Fitting a minibinder to the charged surface of a DinB-like protein

A surface rich in charged side chains and loops poses a hard chemical problem. Water already satisfies its polar groups, so a binder has to replace whatever hydrogen bonds it displaces while finding enough nonpolar surface to bury. The target here, a DinB-like domain-containing protein, presented such a surface to a three-helix minibinder of 63 residues. All structures and binding effects were computed rather than measured, and they could be mistaken.

Target sequence: MSNLQDLRRRAADCARRLDELQPRGPGEPGAPDPATGERWDRFNVLGHVGEMLPFWTGEMRRLLEGASEVGRDEDGYVRREAAIASAAEADEAELLHAARSGTAGLVALLDDLSESDLNRVALRRGREGVRESTLGDQLEQTLVGHLEEHVAQLEGSSSPTA

Starting binder: SEEELFRYLFRLFQRRYDRLVREGKSRPEVKADLYSFAKRKAEELGFKDPEEVIRRLFRDFFD

Computed backbone of the complex, before any changes:
Amino acid sequence: MSNLQDLRRRAADCARRLDELQPRGPGEPGAPDPATGERWDRFNVLGHVGEMLPFWTGEMRRLLEGASEVGRDEDGYVRREAAIASAAEADEAELLHAARSGTAGLVALLDDLSESDLNRVALRRGREGVRESTLGDQLEQTLVGHLEEHVAQLEGSSSPTA
Amino acid sequence: SEEELFRYLFRLFQRRYDRLVREGKSRPEVKADLYSFAKRKAEELGFKDPEEVIRRLFRDFFD
Repeated sequence: MSNLQDLRRRAADCARRLDELQPRGPGEPGAPDPATGERWDRFNVLGHVGEMLPFWTGEMRRLLEGASEVGRDEDGYVRREAAIASAAEADEAELLHAARSGTAGLVALLDDLSESDLNRVALRRGREGVRESTLGDQLEQTLVGHLEEHVAQLEGSSSPTA
Repeated sequence: SEEELFRYLFRLFQRRYDRLVREGKSRPEVKADLYSFAKRKAEELGFKDPEEVIRRLFRDFFD
């Protein structure tokens, strides 16, 4: 499991990498994601990042405030899909701004934590069921690691995927 | 029923996910391992549409 110092360093690195991105247009949709079947271009990735970061940081703050269950409900899935779909028609400067703003929010969240917060548990809801997860695991897998994957896609070092 | 098989596979998938995360695997490493695992298990268990089973699992864990 990643420690808090590591998560902070990696989130800060993502923020710097996003600040260095140049507008390039949407590019071509990638091959269908082998697991989800989704085909994404760069705008879809940016739109997703800009929506998911404030959503998930908000859910982690709810967890810290005592919520026993976090994650997307049906409206949450509708908003996810809408952000990805609407990104195709969006201004790239606005998409970059949203992604950068969301990353700043993630950095701020991590700065507000203590190491012991990483052990807090909540139920993680999804379409197929709920599962237990720690704040630390969610920060690693859903936030920091997820963001790192998408930053690499936006830099062109891996194919755009969900 | 296929839903009972899905619940069984979901439990196996979750245990493997938790193990890989605990081992410190990166998100791409976790996704690649679980894709191979889920594909193999869905075929072994005889699901009518293994690709849809994989999509259901991945949307829950990696969205």

In the starting model, the binder's first and third helices met the target loop around E128. Its second helix lay against target G145, H146 and E149, and binder Y35, I54 and F58 gathered around target A35. A script chose the substitutions, and each mutant was built on and compared with the reference, meaning the best design up to that point.

The predicted affinity of the Y17M and R27Y mutant came out ahead of the starting design. On the second helix, R27 had formed a salt bridge with target E149. Tyrosine gave that up but kept a hydrogen bond to target H146 and lay along Q141, G145, H146 and E149. Glycine leaves the backbone of a helix exposed, which may suit a flat ring. On the first helix, M17 settled against target Q141, which Y17 had only grazed. Either substitution could have supplied the gain, and both were carried into the new reference.

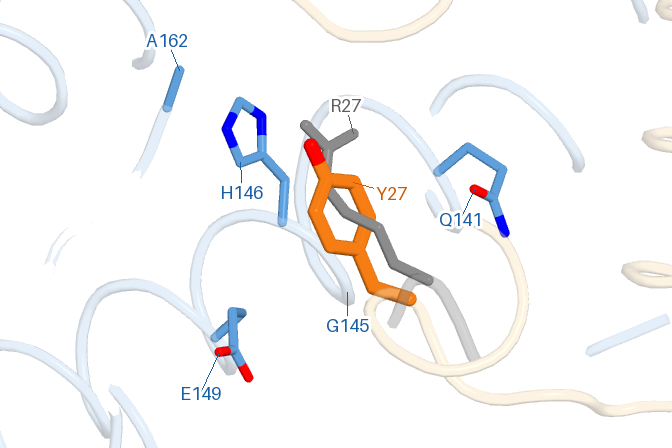
R27Y, with the old side chain in gray, the new one in orange, and target residues including Q141, G145, H146 and E149 in blue. In every panel, a dashed line is a polar contact in that particular model; the discussion ignores those that don't recur across predictions.

Our calculations indicated that K31E with R59Y strongly disfavored complex formation. Binder K31, on the second helix, had paired with target D33 and hydrogen bonded to the backbone of A162, while R59 on the third helix sat near the like-charged target R127. The mutant could not be placed reliably on the target. Putting a carboxylate beside D33 was a plausible cause, although this pair alone could not separate the two effects. Neither substitution was kept.

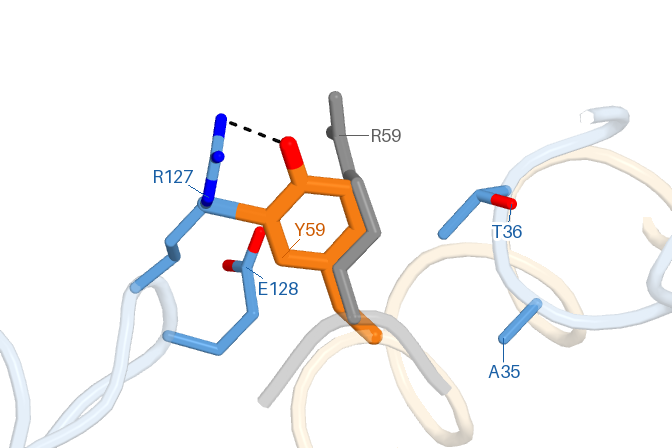
R59Y, shown with target A35, T36, R127 and E128.

For D60A, the computed verdict was that binding worsened. From the third helix, D60 had hydrogen bonded to the backbone of target R127, E128 and G129. Alanine still touched E128 and kept a main-chain bond to target R131, but the bonds to the loop disappeared. A carboxylate can gather neighboring backbone NH groups around itself, and that benefit apparently outweighed the cost of sitting near the negative E128. The aspartate stayed.

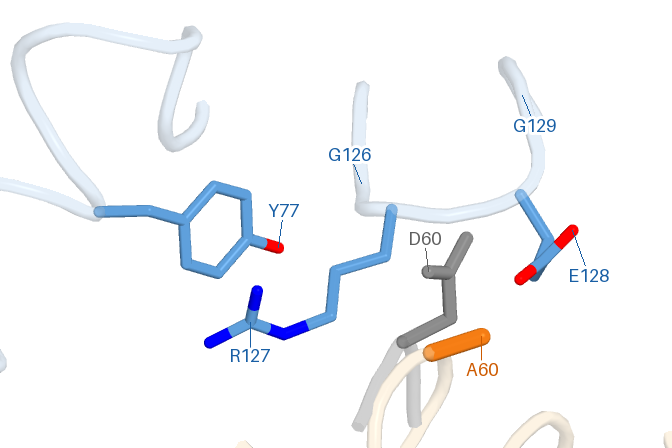
D60A, shown with target Y77 and the stretch from G126 to G129.

With V21L and R22V, both on the first helix, predicted binding went down sharply. V21 had rested against target Q141, whereas leucine met D137 and made a main-chain hydrogen bond with target M1. Position 22 only brushed M1 before and after. Farther away, binder K31 left target D33 and A162 for E149, suggesting that the binder had shifted. The loss could not be assigned to either substitution, and the pair was dropped.

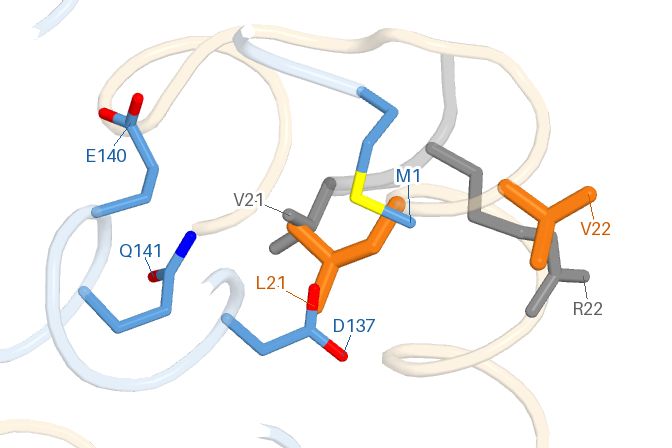
V21L and R22V, shown with target M1, D137, E140 and Q141.

Versus the reference, F58W was predicted to bind about equally well. The larger ring, on the third helix, kept the contact with target A35 and also reached T36. Elsewhere, binder Y27 lost its hydrogen bond to target H146, and binder K31 traded target D33 for E149. There seemed to be room for extra bulk but no net reward for it, so F58 remained.

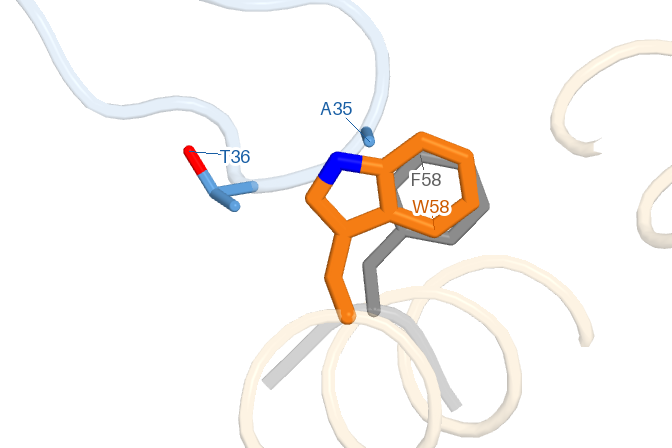
F58W, shown with target A35 and T36.

The modelled affinity of the F6W mutant came out far behind the reference. Phenylalanine and tryptophan both leaned on target E128 from the first helix. Binder P28 lost its contact with target E149, but some close approaches between like charges vanished too, so the contacts did not explain a drop this large. The reference kept F6.

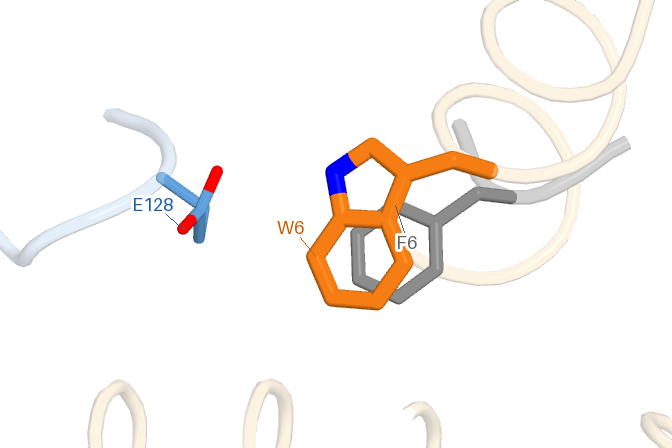
F6W, shown with target E128.

The calculations indicated that F10M strongly disfavored binding. One helical turn along from position 6, F10 had covered target E128 and G129. Methionine reached only E128, and binder V21 and P28 lost their contacts with target Q141 and E149, respectively. A broad, rigid ring probably covered the exposed backbone at the glycine better than a flexible chain could, even a hydrophobic one. The substitution was discarded.

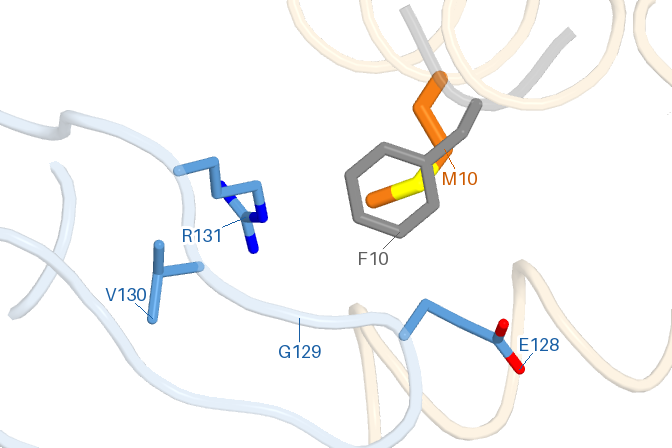
F10M, shown with target E128, G129, V130 and R131.

The verdict on P28T with Y35Q was weaker predicted binding. Both positions lay on the second helix. Threonine replaced the proline's contact with target E149 by a hydrogen bond, while glutamine found no lasting partner where Y35 had rested on target P34. Aromatic rings pair well with proline, and losing that contact may have cost more than the new bond returned. Neither change went forward.

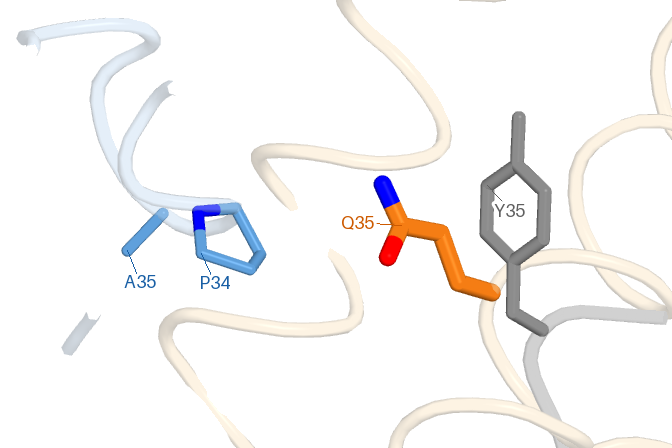
Y35Q, shown with target P34 and A35.

With P28K, predicted binding went up. Lysine preserved the contact with target E149 and added a hydrogen bond to target S158. Its length probably helped, since the methylene chain could lie against one residue while the amino group reached another. A positive charge may also have suited the neighborhood of E149, although no salt bridge appeared between them. This mutant became the reference.

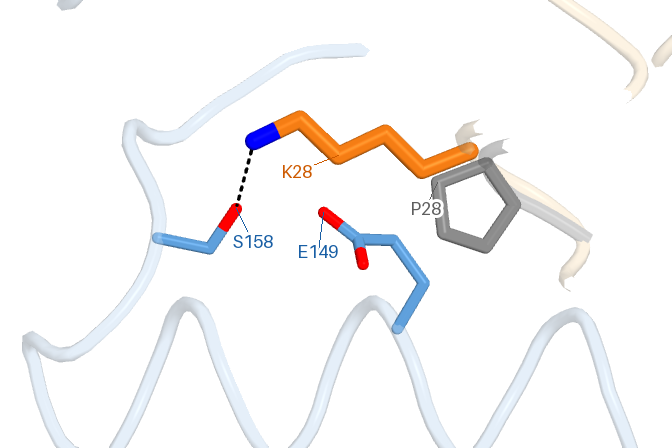
P28K, shown with target E149 and S158.

Versus that reference, the F10Y and R55K mutant was expected to bind better. Tyrosine kept the ring over target E128 and G129 and added a hydrogen bond to the G129 backbone. On the third helix, R55 had lain against target T36, whereas lysine only skimmed A35. Binder R7 also lost its salt bridge with target E128. The new hydroxyl offered the more obvious explanation, but it was never tested alone. Both substitutions entered the reference.

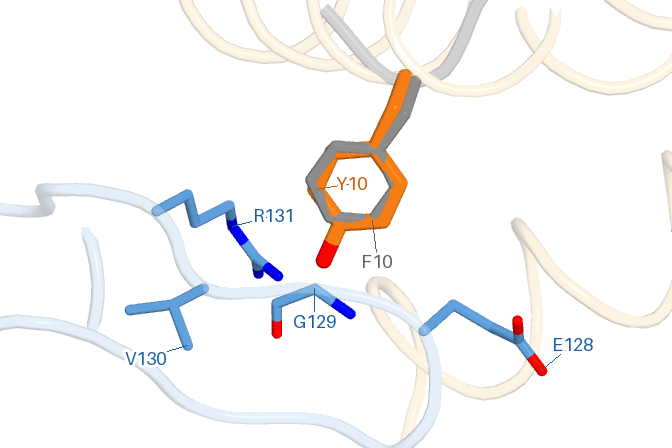
F10Y, shown with target E128, G129, V130 and R131.

The computed affinity of the Y35H and D60E mutant came out behind. Histidine held on to target P34 and A35 and added a hydrogen bond to the P34 backbone. Glutamate gained a salt bridge with target R131, but lost the main-chain bond to that residue and the bond to the target G129 backbone. Binder Y10 also came away from G129. The extra methylene may have spoiled the fit to the loop, though the histidine could have contributed. Both were set aside.

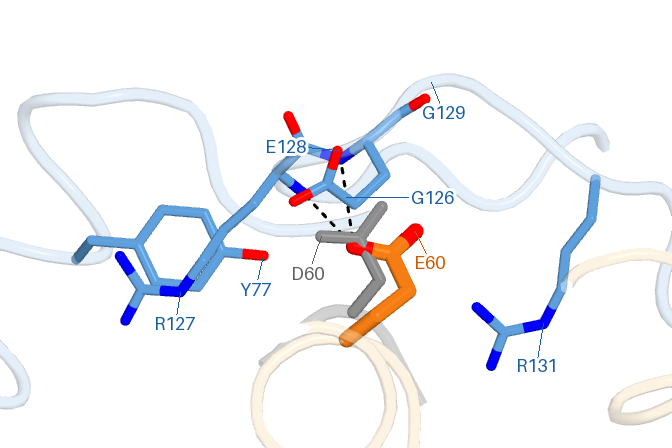
D60E, shown with target Y77, G126 to G129, and R131.

Our calculations indicated that Y27D with F61I strongly disfavored the complex. Y27 had covered target G145, H146 and E149, and F61 on the third helix had rested against target R131. No dependable arrangement emerged for the mutant, so its contacts were unknown. Removing both rings while placing a negative charge near E149 was a likely source of trouble. The reference stood.

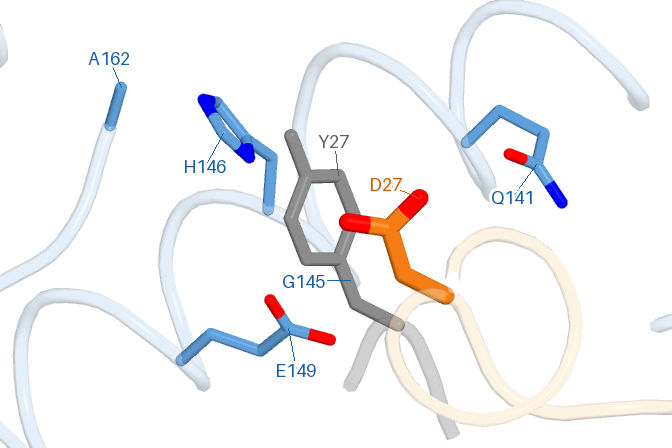
Y27D, shown with target Q141, G145, H146, E149 and A162.

For R59F, the predicted verdict was that binding held roughly steady. In this reference, R59 touched target Y77 and R127 and formed a salt bridge with E128, at the price of sitting near the positive charge of R127. Phenylalanine lay against target T36 and E38 instead, and binder Y10 lost its hydrogen bond to target G129. The gains and losses seemed to cancel, and R59 was retained.

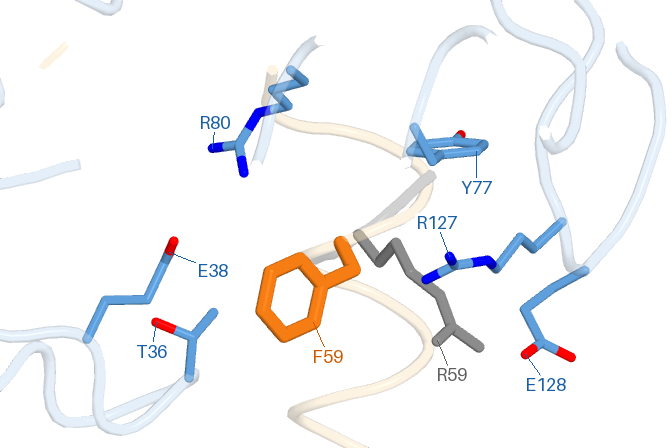
R59F, shown with target T36, E38, Y77, R80, R127 and E128.

With R59Y alone, predicted binding stayed about level. Like phenylalanine, tyrosine exchanged the arginine's partners for target T36 and E38, and it was not adopted. The result pointed to K31E as the likelier cause of the large loss when those substitutions were paired, although the reference had changed in between.

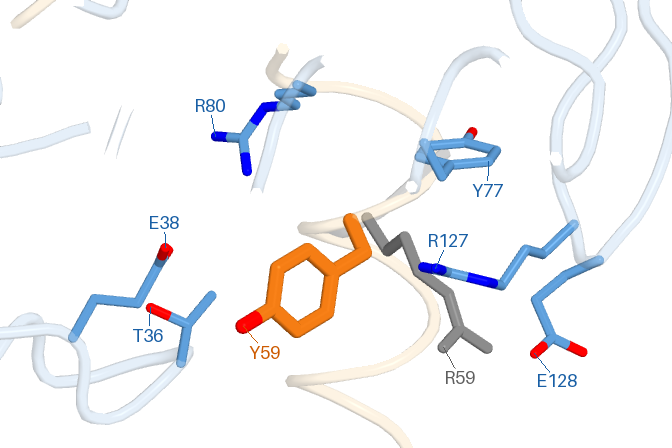
R59Y, shown with target T36, E38, Y77, R80, R127 and E128.

Versus the reference, Y10H with M17Y was predicted to bind far worse. The smaller histidine ring touched target E128 but neither covered G129 nor bonded to it. Back at position 17, tyrosine made only glancing contact with target R131 and Q141, where methionine had sat against Q141. Binder R7 and Q14 also lost their hydrogen bonds to the target backbone. Both substitutions may have loosened the first helix's hold, and neither was kept.

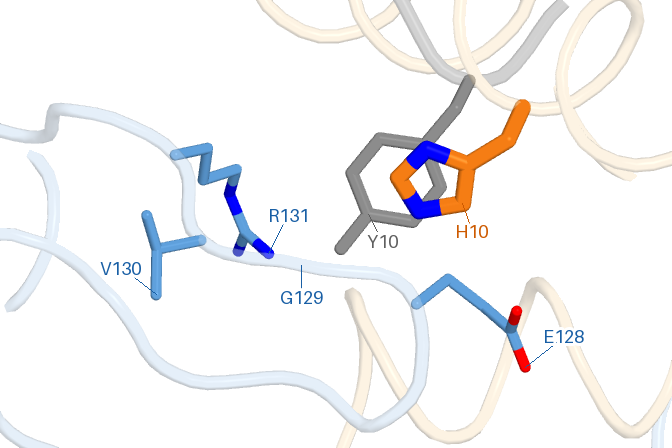
Y10H, shown with target E128, G129, V130 and R131.

The modelled affinity of the Y27H and D60A mutant came out far behind. Histidine stayed on the same target helix and formed hydrogen bonds with Q141 in place of the one to H146. Alanine again gave up the bonds to the backbone of target R127, E128 and G129, and binder Y10 slipped off G129. Since D60A had already hurt on its own, it probably explained part of the loss, leaving the histidine's share uncertain. The pair was rejected.

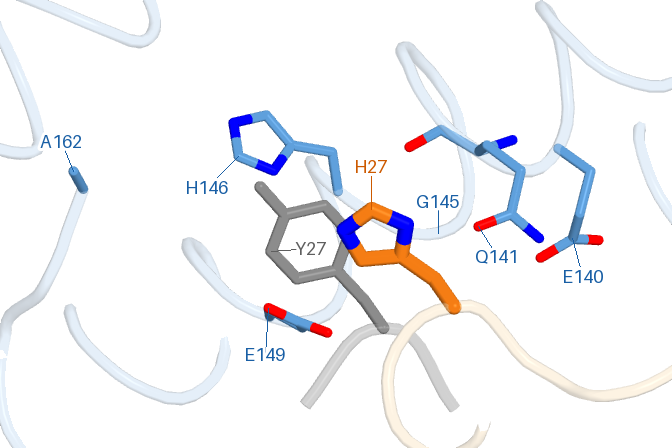
Y27H, shown with target residues including Q141, G145, H146 and E149.

The calculations indicated that R7K with V21I was roughly neutral toward complex formation. Lysine lost the arginine's hydrogen bond to the backbone of target E128 and found no consistent replacement. Farther along the first helix, isoleucine kept the valine's contact with target E140 and extended to Q141. These effects may have offset each other, or neither may have mattered much. The reference was unchanged.

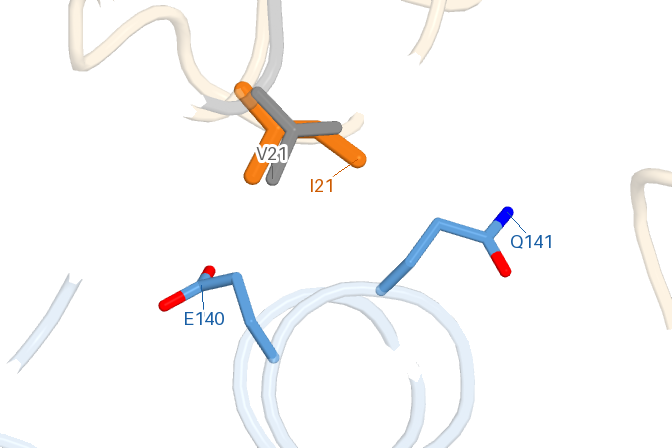
V21I, shown with target E140 and Q141.

With R22A and Y27L, predicted binding fell steeply. In the reference, R22 formed a salt bridge with target D137, and Y27 supplied both a flat face against target G145 and a hydrogen bond to H146. Alanine and leucine side chains could provide none of these, which may explain why the mutant had no trustworthy docked position. Their separate costs were unknown, and both were dropped.

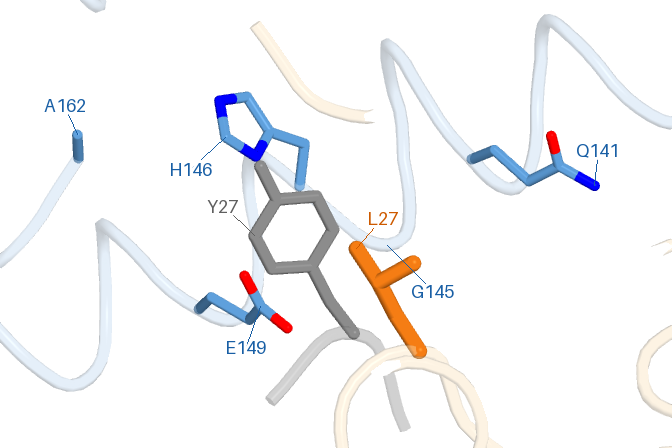
Y27L, shown with target Q141, G145, H146, E149 and A162.

The best design overall carried F10Y, Y17M, R27Y, P28K and R55K. It was predicted to bind far better than the starting binder, and its interface was modelled with confidence.

Final binder: SEEELFRYLYRLFQRRMDRLVREGKSYKEVKADLYSFAKRKAEELGFKDPEEVIKRLFRDFFD

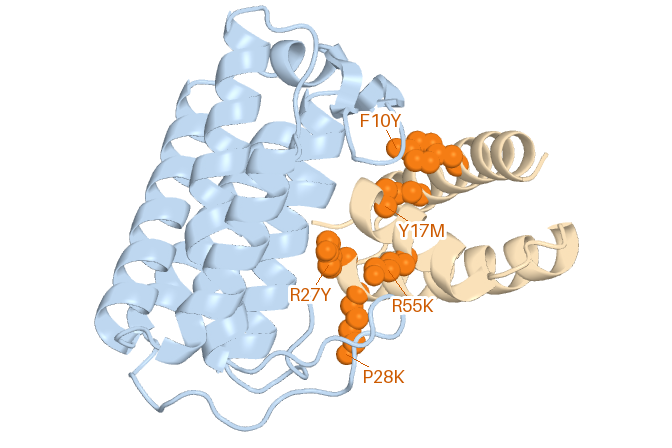
The final complex, with the target in pale blue, the binder in pale orange, and the side chains that differ from the start as orange spheres.

For this target, the predictions favored aromatic rings laid over glycines, supported by hydrogen bonds. At the target loop from G126 to G129, that meant a six-membered ring at binder position 10, tyrosine in the best design, and a short carboxylate, D60, to engage the backbone. At the target helix from Q141 to E149, they favored binder Y27 together with M17, and a lysine at 28 that reached target S158. The best design also kept binder K31 beside target D33 and binder Y35 against target P34, although the evidence for both came from paired substitutions.

The predictions argued against tryptophan at binder position 6, methionine at 10 and alanine at 60, each tested alone. Less directly, they discouraged histidine at 10, glutamate at 31 or 60, V21L with R22V, and replacing Y27 with aspartate, histidine or leucine. Positions 58 and 59 accepted the aromatic replacements tried, and 7 and 21 accepted R7K with V21I, all without a computed gain. Extra bulk or a new salt bridge did not guarantee stronger predicted binding, and the favored designs were those that added contacts while preserving the close fit to the target's loop and helix.